# A nanobody against a RelE/ParE family toxin

The surface covered by this nanobody lay mostly near the N terminus of its target, a type II toxin-antitoxin system RelE/ParE family toxin from the Bacteroidota/Chlorobiota group. It took in the first few residues of the chain, the helices that follow, and a neighboring loop and strand.

Target sequence: MEYYQEAWDFLMRVDEKTRAKIADNITKASCTLDPKLLKKLTGEVWEFRTLYNSKQYRMLAFWDKRDKEQTLVIATHGFVKKVGKVPQKEIDKTTNIMKEYFNNKK

Starting nanobody: DVQLVESGGGVVQPGGSLRLSCVASGYDIKLLRVGWYRQAPGKEREKVAHIDFLGITGYADSAKGRFTISRDESKNTVYLQMNSLRPEDTAAYYCRAYEGIGSPDYWGQGTLVTVSS

The predicted pose of the binder on its target:
């Protein structure tokens, strides 16, 4: 798992118990296809999902599968979801970061 | 500035074990993604293992089941325990650390591992 600075900053701002729950759920999502933990939003954008203390934490990500020996999961940023859908601005942010990532990384 | 110093390399027979250490100074290692990389003569540098700031680990296929990455925050140190060593594990091993994509990378000077009968 690799993190953009904004994702790192988000995870540092949450308290330690919340961070531990998010980390646990990311680990579980790597072992199982559970839509409560990891869900595809659109195209290439995925969300890691954590419900903790009545808050819905989201971390958006995409995959880099170009190295056949190593698939990278790239976390772009995180937020607390308030409404039923992830706002389009968050999806667009990850999409733009992903385009820039693949344009720069060879 | 962050400085990384590797140690624990040496010469070992096939099937042997070594533990590499990467000691950080100038920054708290628990806030960093830390990876071990290796480069054998005439080959490109390759990732061996990593541990991120959440404690989530990952391994290259060549290392899975034989190598274990760990962190001791009280010593500001990341370890690579290498078991069942093979001649093809012979390389210079480097520690790399950073916060996230787009942050500055820090590299150690490397420690040499030779697996030879």
């Amino acid at each position: 798992m690799e993190y953009y600075q904004e994702a790192w900053d988000f995870l540092m701002r949450v308290d330690e118990k919340t961070r531990a729950k998010i980390a646990d759920n990311i680990t579980k999502a790597s072992c199982t296809l559970d839509p409560k933990l990891l869900k595809k939003l659109t195209g290439e954008v995925w969300e890691f999902r954590t419900l903790y203390n009545s808050k819905q934490y989201r971390m958006l990500a995409f995959w880099d599968k170009r190295d056949k020996e190593q698939t990278l999961v790239i976390a772009t940023h995180g937020f607390v979801k308030k409404v039923g859908k992830v706002p389009q601005k968050e999806i667009d942010k990850t999409t733009n970061i992903m385009k820039e990532y693949f344009n720069n990384k060879k | 500035d962050v400085q990384l110093v590797e140690s624990g390399g040496g010469v070992v027979q096939p099937g042997g074990s070594l533990r590499l250490s990467c000691v950080a100074s100038g920054y708290d290692i628990k806030l960093l993604r830390v990876g071990w990389y290796r480069q054998a003569p005439g080959k490109e540098r390759e990732k061996v293992a990593h541990i991120d700031f959440l404690g989530i680990t990952g391994y290259a296929d060549s290392a899975k089941g034989r190598f274990t990455i760990s962190r001791d925050e009280s010593k500001n140190t990341v370890y690579l325990q290498m078991n069942s060593l093979r001649p093809e594990d012979t390389a210079a091993y480097y520690c790399r650390a950073y916060e996230g994509i787009g942050s500055p990378d820090y590299w150690g000077q490397g420690t040499l591992v030779t697996v030879s009968s």

All structures and binding outcomes here came from computation, and none was measured. Positions are numbered sequentially along each chain, without an antibody numbering scheme. Every mutation was in the binder, and each design was compared with its parent, the best design up to that point.

## I to H at position 101

Histidine at this CDR3 position was computed to be unfavorable. The parent's isoleucine had rested against the target's E2, Y3, Y4 and I74, with a backbone-to-backbone hydrogen bond to Y3. The mutant could not be placed reliably, perhaps because a polar ring suited this largely hydrophobic patch poorly.

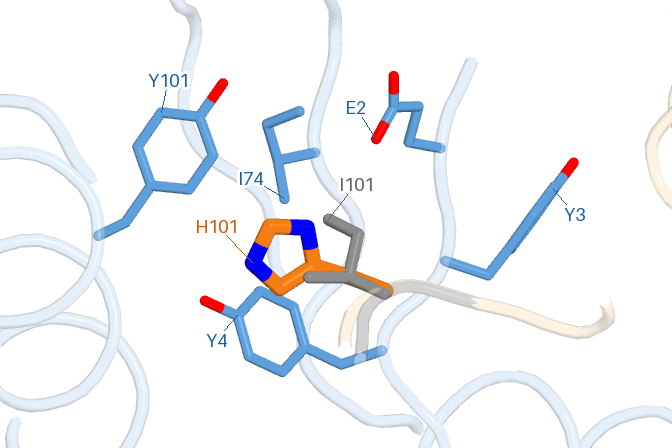
I to H at position 101 beside target E2, Y3, Y4, I74 and Y101, with the old side chain gray, the new one orange and the target's residues blue. These views use one predicted model apiece and draw its polar contacts as dashes; some don't hold up in repeat predictions, and the text doesn't count them.

## L to F at position 31

Phenylalanine here in CDR1 was computed to be neutral, so the parent stayed. Like leucine, it made a backbone hydrogen bond to target W8 and lay against M12. It gave up the packing on W8 at no evident cost.

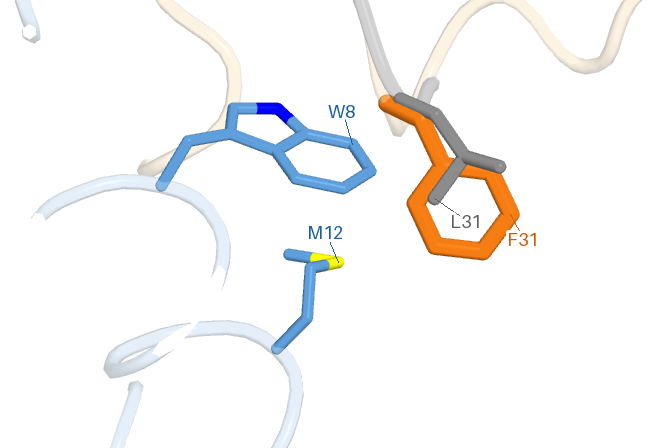
L to F at position 31, with target W8 and M12.

## L to F at position 31 and F to G at position 53

Together, these mutations were computed to be unfavorable, and the model settled on no dependable pose. Binder F53, in CDR2, had covered target Y3, W8, L11 and M12. Since phenylalanine at 31 was tolerated alone, losing the whole side chain at 53 was the likelier cause.

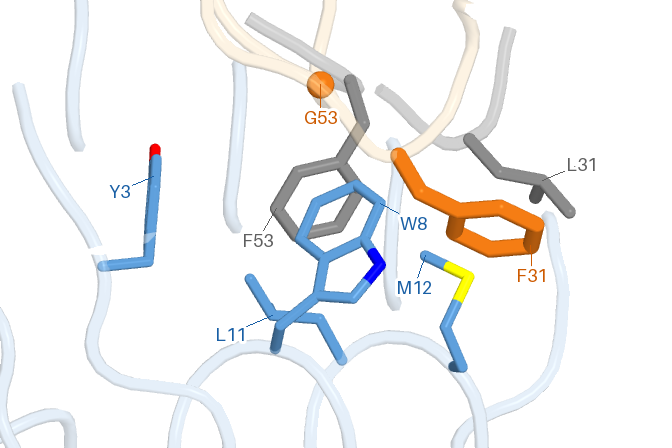
L to F at position 31 and F to G at position 53, with target Y3, W8, L11 and M12.

## L to I at position 31 and G to Y at position 100

This pair was computed to be strongly favorable, and the design became the parent. Binder I31 kept leucine's contacts with target W8 and M12. In CDR3, glycine had only grazed target Y3, whereas tyrosine packed against Q5 and W8 and hydrogen-bonded to Q5.

That added surface was a plausible source of the gain, although neither mutation was tried alone. The gain came even though binder R33 lost its salt bridge to target E2 and binder D61 approached the similarly charged target E69.

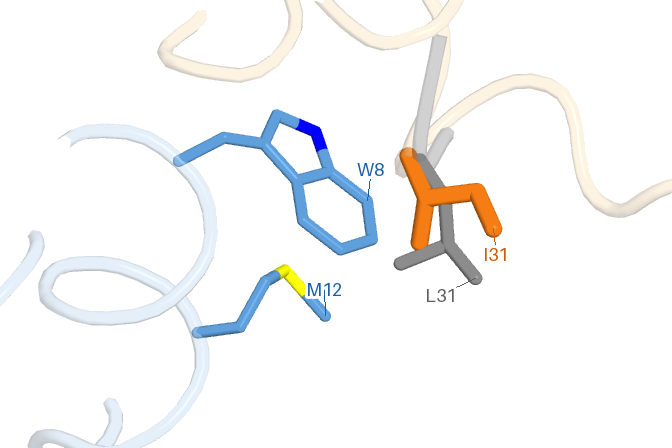
L to I at position 31, with target W8 and M12.

## D to Y at position 52 and F to L at position 53

Changing these CDR2 neighbors was computed to be strongly unfavorable. Binder D52 had hydrogen-bonded to and packed against target Y3, next to the hydrophobic contacts of binder F53. A bulky tyrosine may have crowded that spot, but with two mutations and no trustworthy pose, the cause remained open.

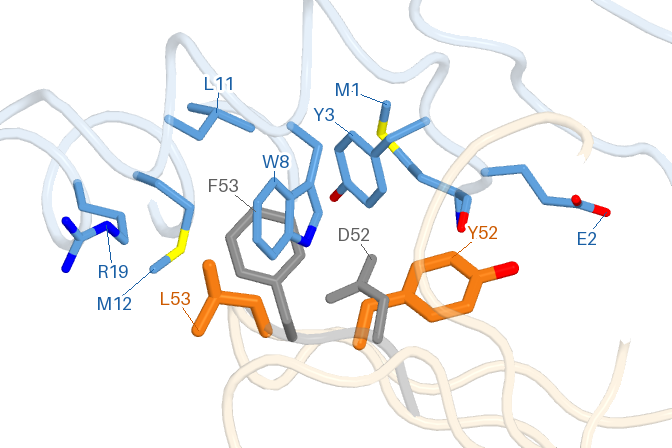
D to Y at position 52 and F to L at position 53, laid onto the parent's pose, with target M1, E2, Y3, W8, L11, M12 and R19.

## F to V at position 53

Valine was computed to be favorable and was carried forward. It kept contact with target Y3 and W8 but no longer reached L11 or M12, and binder D61 moved away from target E69. Reduced packing does not itself explain a gain; a compact side chain may have let the loop sit more comfortably.

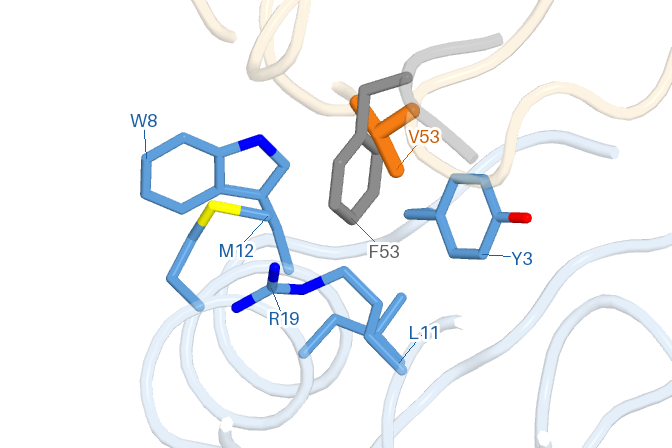
F to V at position 53, with target Y3, W8, L11, M12 and R19.

## L to Y at position 54

Tyrosine at this CDR2 position was computed to be strongly unfavorable. Leucine had nestled among target Y3, L11, R19 and A23. In the mutant the binder shifted, and tyrosine met target I26, A29, S30, F48, W63 and V73 instead. Binder I31 lost its hydrogen bond to target W8, as did binder R33 to M1. The original pocket probably could not accommodate the ring.

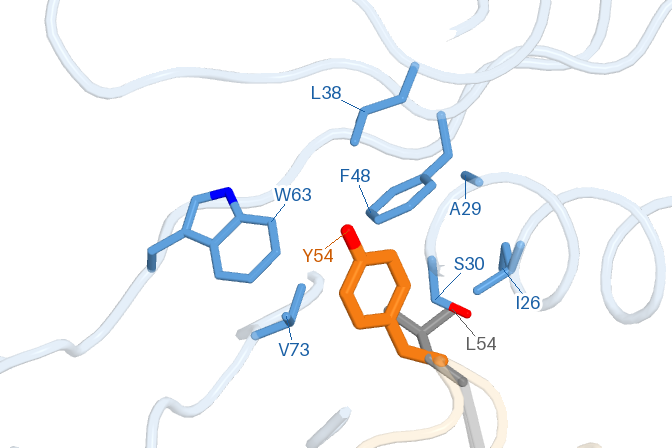
L to Y at position 54, with the old binder laid onto the new pose, beside target I26, A29, S30, L38, F48, W63 and V73.

## K to D at position 30, L to F at position 54 and Y to T at position 100

The triple mutation was computed to be strongly unfavorable and yielded no reliable complex. It put an acid where binder K30, in CDR1, had formed a salt bridge with target E16. It also enlarged the pocket residue at 54 and removed the ring that lay on target Q5 and W8. Any of these could have contributed.

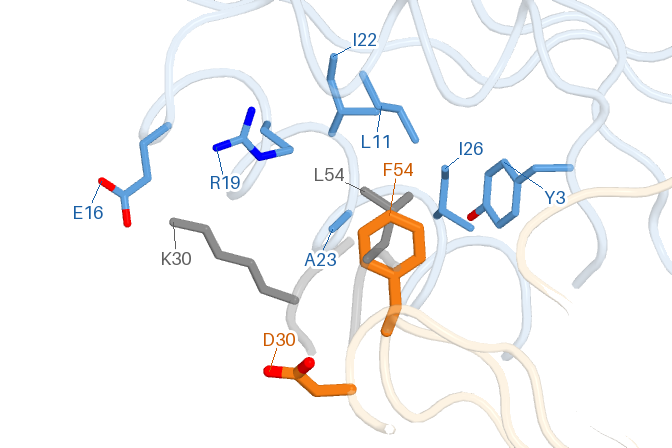
K to D at position 30 and L to F at position 54, with target Y3, L11, E16, R19, I22, A23 and I26.

## I to L at position 29 and V to F at position 53

This combination was computed to be unfavorable. Position 29, in CDR1, made no lasting contact with either side chain. Binder F53 regained target L11 and M12, while binder E46 came near target E69, another acid. The result agreed with the earlier preference for valine, though position 29 may have played a part.

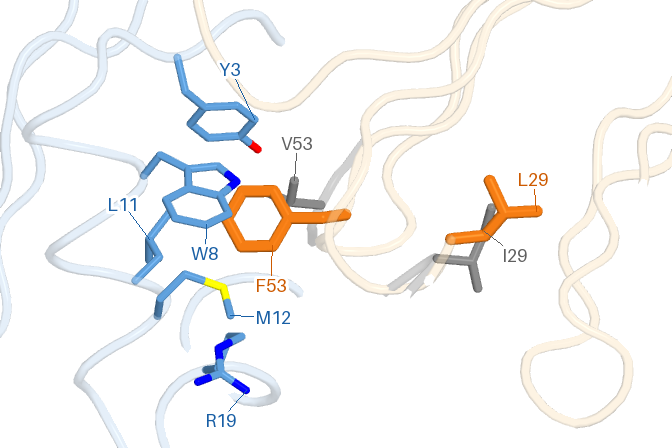
I to L at position 29 and V to F at position 53, with target Y3, W8, L11, M12 and R19.

## Y to H at position 98, E to K at position 99 and D to S at position 105

These three CDR3 mutations were computed to be favorable, giving a new parent. Binder H98 preserved the hydrogen bond to target E2, K99 still leaned on W8, and position 105 stayed out of steady contact. Binder Y100 gained target Y4, while binder D61 again neared E69. A more positive loop may have suited the acidic target E2, but no single mutation could be credited.

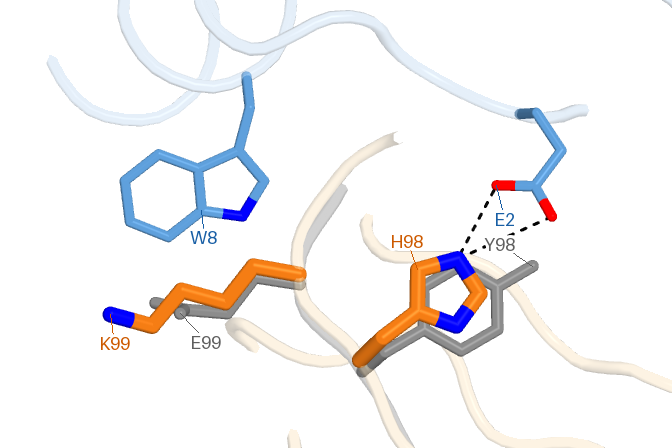
Y to H at position 98 and E to K at position 99, with target E2 and W8.

## I to T at position 56

Threonine in this part of CDR2 was computed to be unfavorable. Isoleucine had packed against target I26, whereas the smaller, polar threonine merely brushed T27. Binder D52 also lost a hydrogen bond to the backbone of target M1. The hydrophobic pairing appeared to help seat the loop.

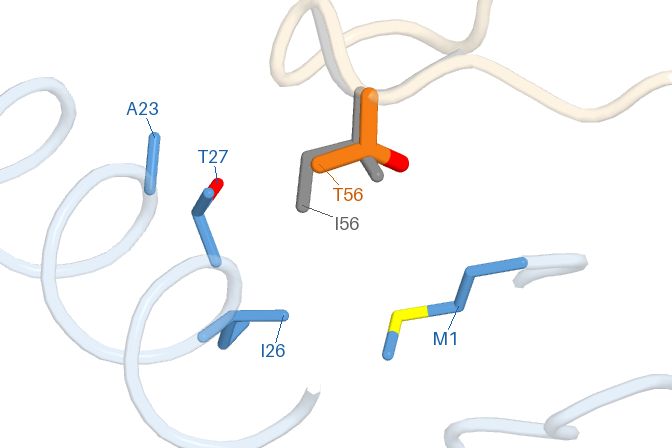
I to T at position 56, with target M1, A23, I26 and T27.

## G to S at position 58

Serine was computed to make no appreciable difference and was not kept. Neither residue at this CDR2 position engaged the target consistently.

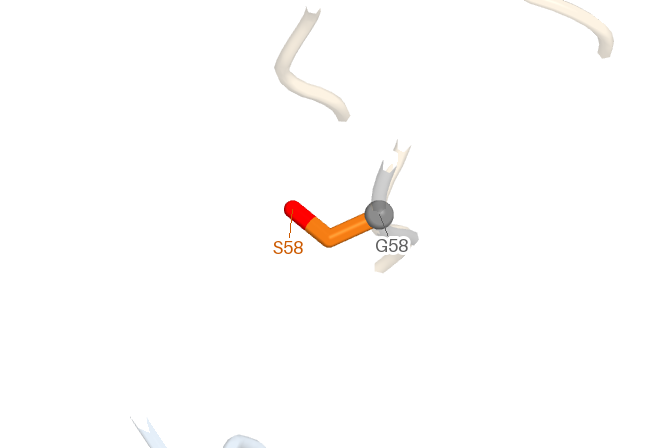
G to S at position 58, with no target residue near enough to be drawn.

## L to R at position 54

With arginine, the change was computed to be strongly unfavorable. The pose moved, putting the side chain against target M1, I26 and V73, and the binder again lost its hydrogen bonds from I31 and R33. A long, positive residue probably fitted badly in a mostly hydrophobic pocket bordered by target R19.

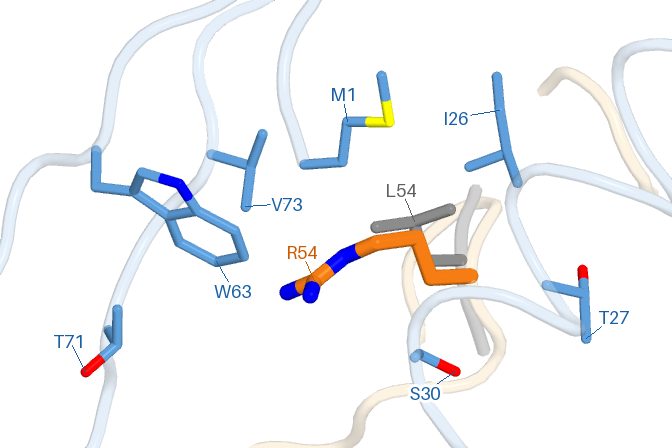
L to R at position 54, with the old binder laid onto the new pose, beside target M1, I26, T27, S30, W63, T71 and V73.

## D to E at position 52

Lengthening the acid was computed to be neutral, and aspartate was retained. Glutamate kept the hydrogen bond and packing with target Y3 but lost the bond to the M1 backbone, suggesting that this second bond was dispensable.

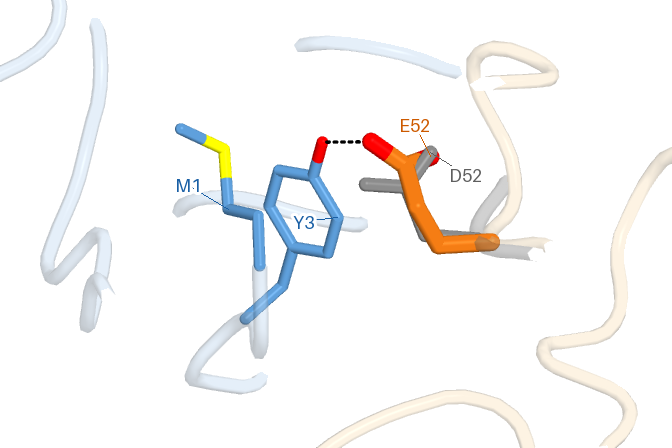
D to E at position 52, with target M1 and Y3.

## V to W at position 53 and L to Y at position 54

The two aromatic substitutions were computed to be strongly unfavorable. Tryptophan hydrogen-bonded to target Y3 and reached L11 and A23, former partners of leucine, while tyrosine lay on A23 and I26. Binder I31 lost its bond to target W8. Tyrosine alone had fared badly, and tryptophan did not rescue it.

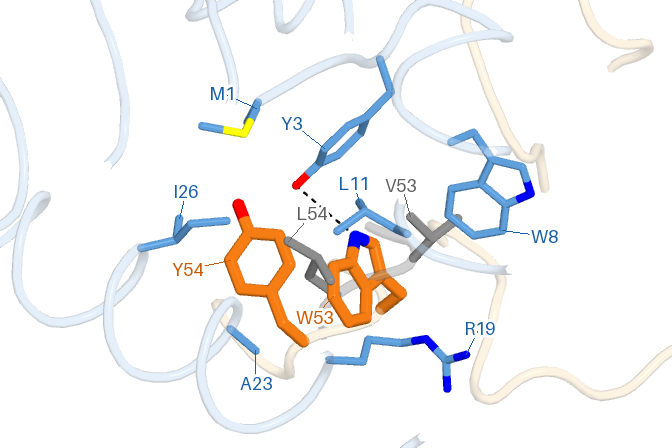
V to W at position 53 and L to Y at position 54, with target M1, Y3, W8, L11, R19, A23 and I26.

## L to G at position 54 and Y to F at position 59

This CDR2 pair was computed to be strongly unfavorable. Glycine scarcely reached target Y3 and A23, binder D52 lost its hold on Y3, and binder V53 left W8. Position 59 only traded a glancing contact with target Q70 for one with E69, so the emptied pocket was the likelier cause.

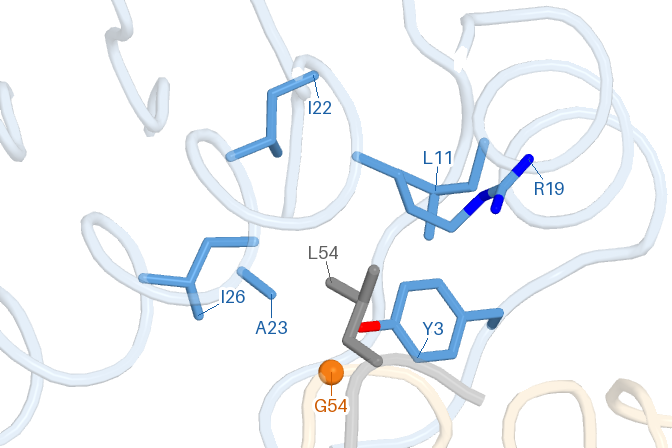
L to G at position 54, with target Y3, L11, R19, I22, A23 and I26.

## I to A at position 56 and Y to E at position 100

Alanine and glutamate together were computed to be strongly unfavorable, leaving the pose uncertain. In the parent, binder I56 had covered target I26, and binder Y100 had spanned Y4, Q5 and W8. Both mutations removed hydrophobic surface, and their effects could not be separated.

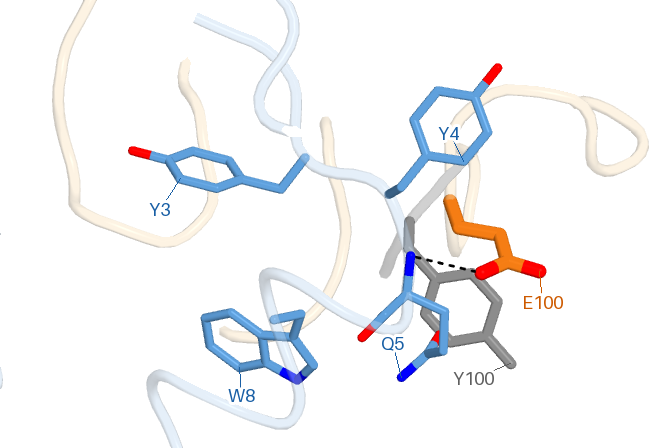
Y to E at position 100, with target Y3, Y4, Q5 and W8.

## H to S at position 50 and I to Y at position 101

These mutations were computed to be neutral overall, and the parent stood. Binder H50, in CDR2, had only skimmed target M1, and serine made no steady contact. The new tyrosine kept the backbone bond to target Y3 and packed against Y4 and the target's own Y101, giving up E2 and I74. A ring could thus be tolerated here, at least alongside the serine.

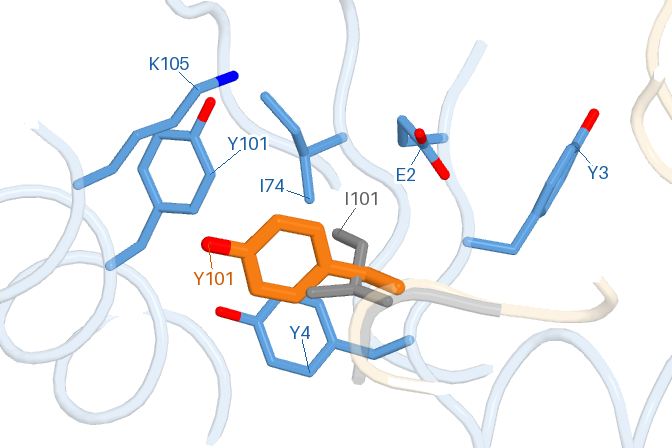
I to Y at position 101, with target E2, Y3, Y4, I74, Y101 and K105.

## What this target wants from a binder

The best design carried I31, V53, H98, K99, Y100 and S105. Its interface was modelled with confidence, and its predicted binding was far better than that of the start.

Final nanobody: DVQLVESGGGVVQPGGSLRLSCVASGYDIKILRVGWYRQAPGKEREKVAHIDVLGITGYADSAKGRFTISRDESKNTVYLQMNSLRPEDTAAYYCRAHKYIGSPSYWGQGTLVTVSS

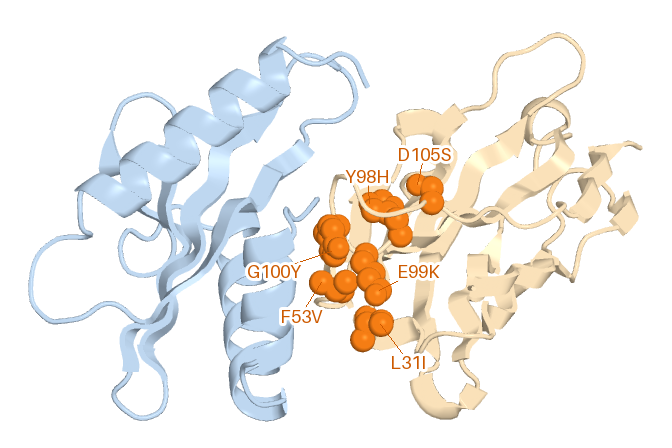
The whole final complex, with the target pale blue, the binder pale orange and the side chains that differ from the start as orange spheres.

The predictions favored hydrophobic side chains of the right size around target Y3 and W8 and along the adjacent helices. In CDR2, that meant compact valine at 53, leucine at 54 in the pocket of target Y3, L11, R19 and A23, and isoleucine at 56 against target I26. Elsewhere, they favored a hydrophobic residue at 31 and tyrosine at 100, both against target W8, with isoleucine or possibly tyrosine at 101 keeping the backbone bond to Y3.

Polar contacts surrounded this core. Either acid at 52 could bond to target Y3, binder R33 and H98 engaged E2, and binder K30 paired with E16, though the individual value of these contacts was untested.

The predictions argued most firmly against replacing binder L54, since every design with an aromatic residue, arginine or glycine there fared far worse. They also disfavored threonine at 56, histidine at 101, and designs that stripped the side chain from 53 or the ring from 100.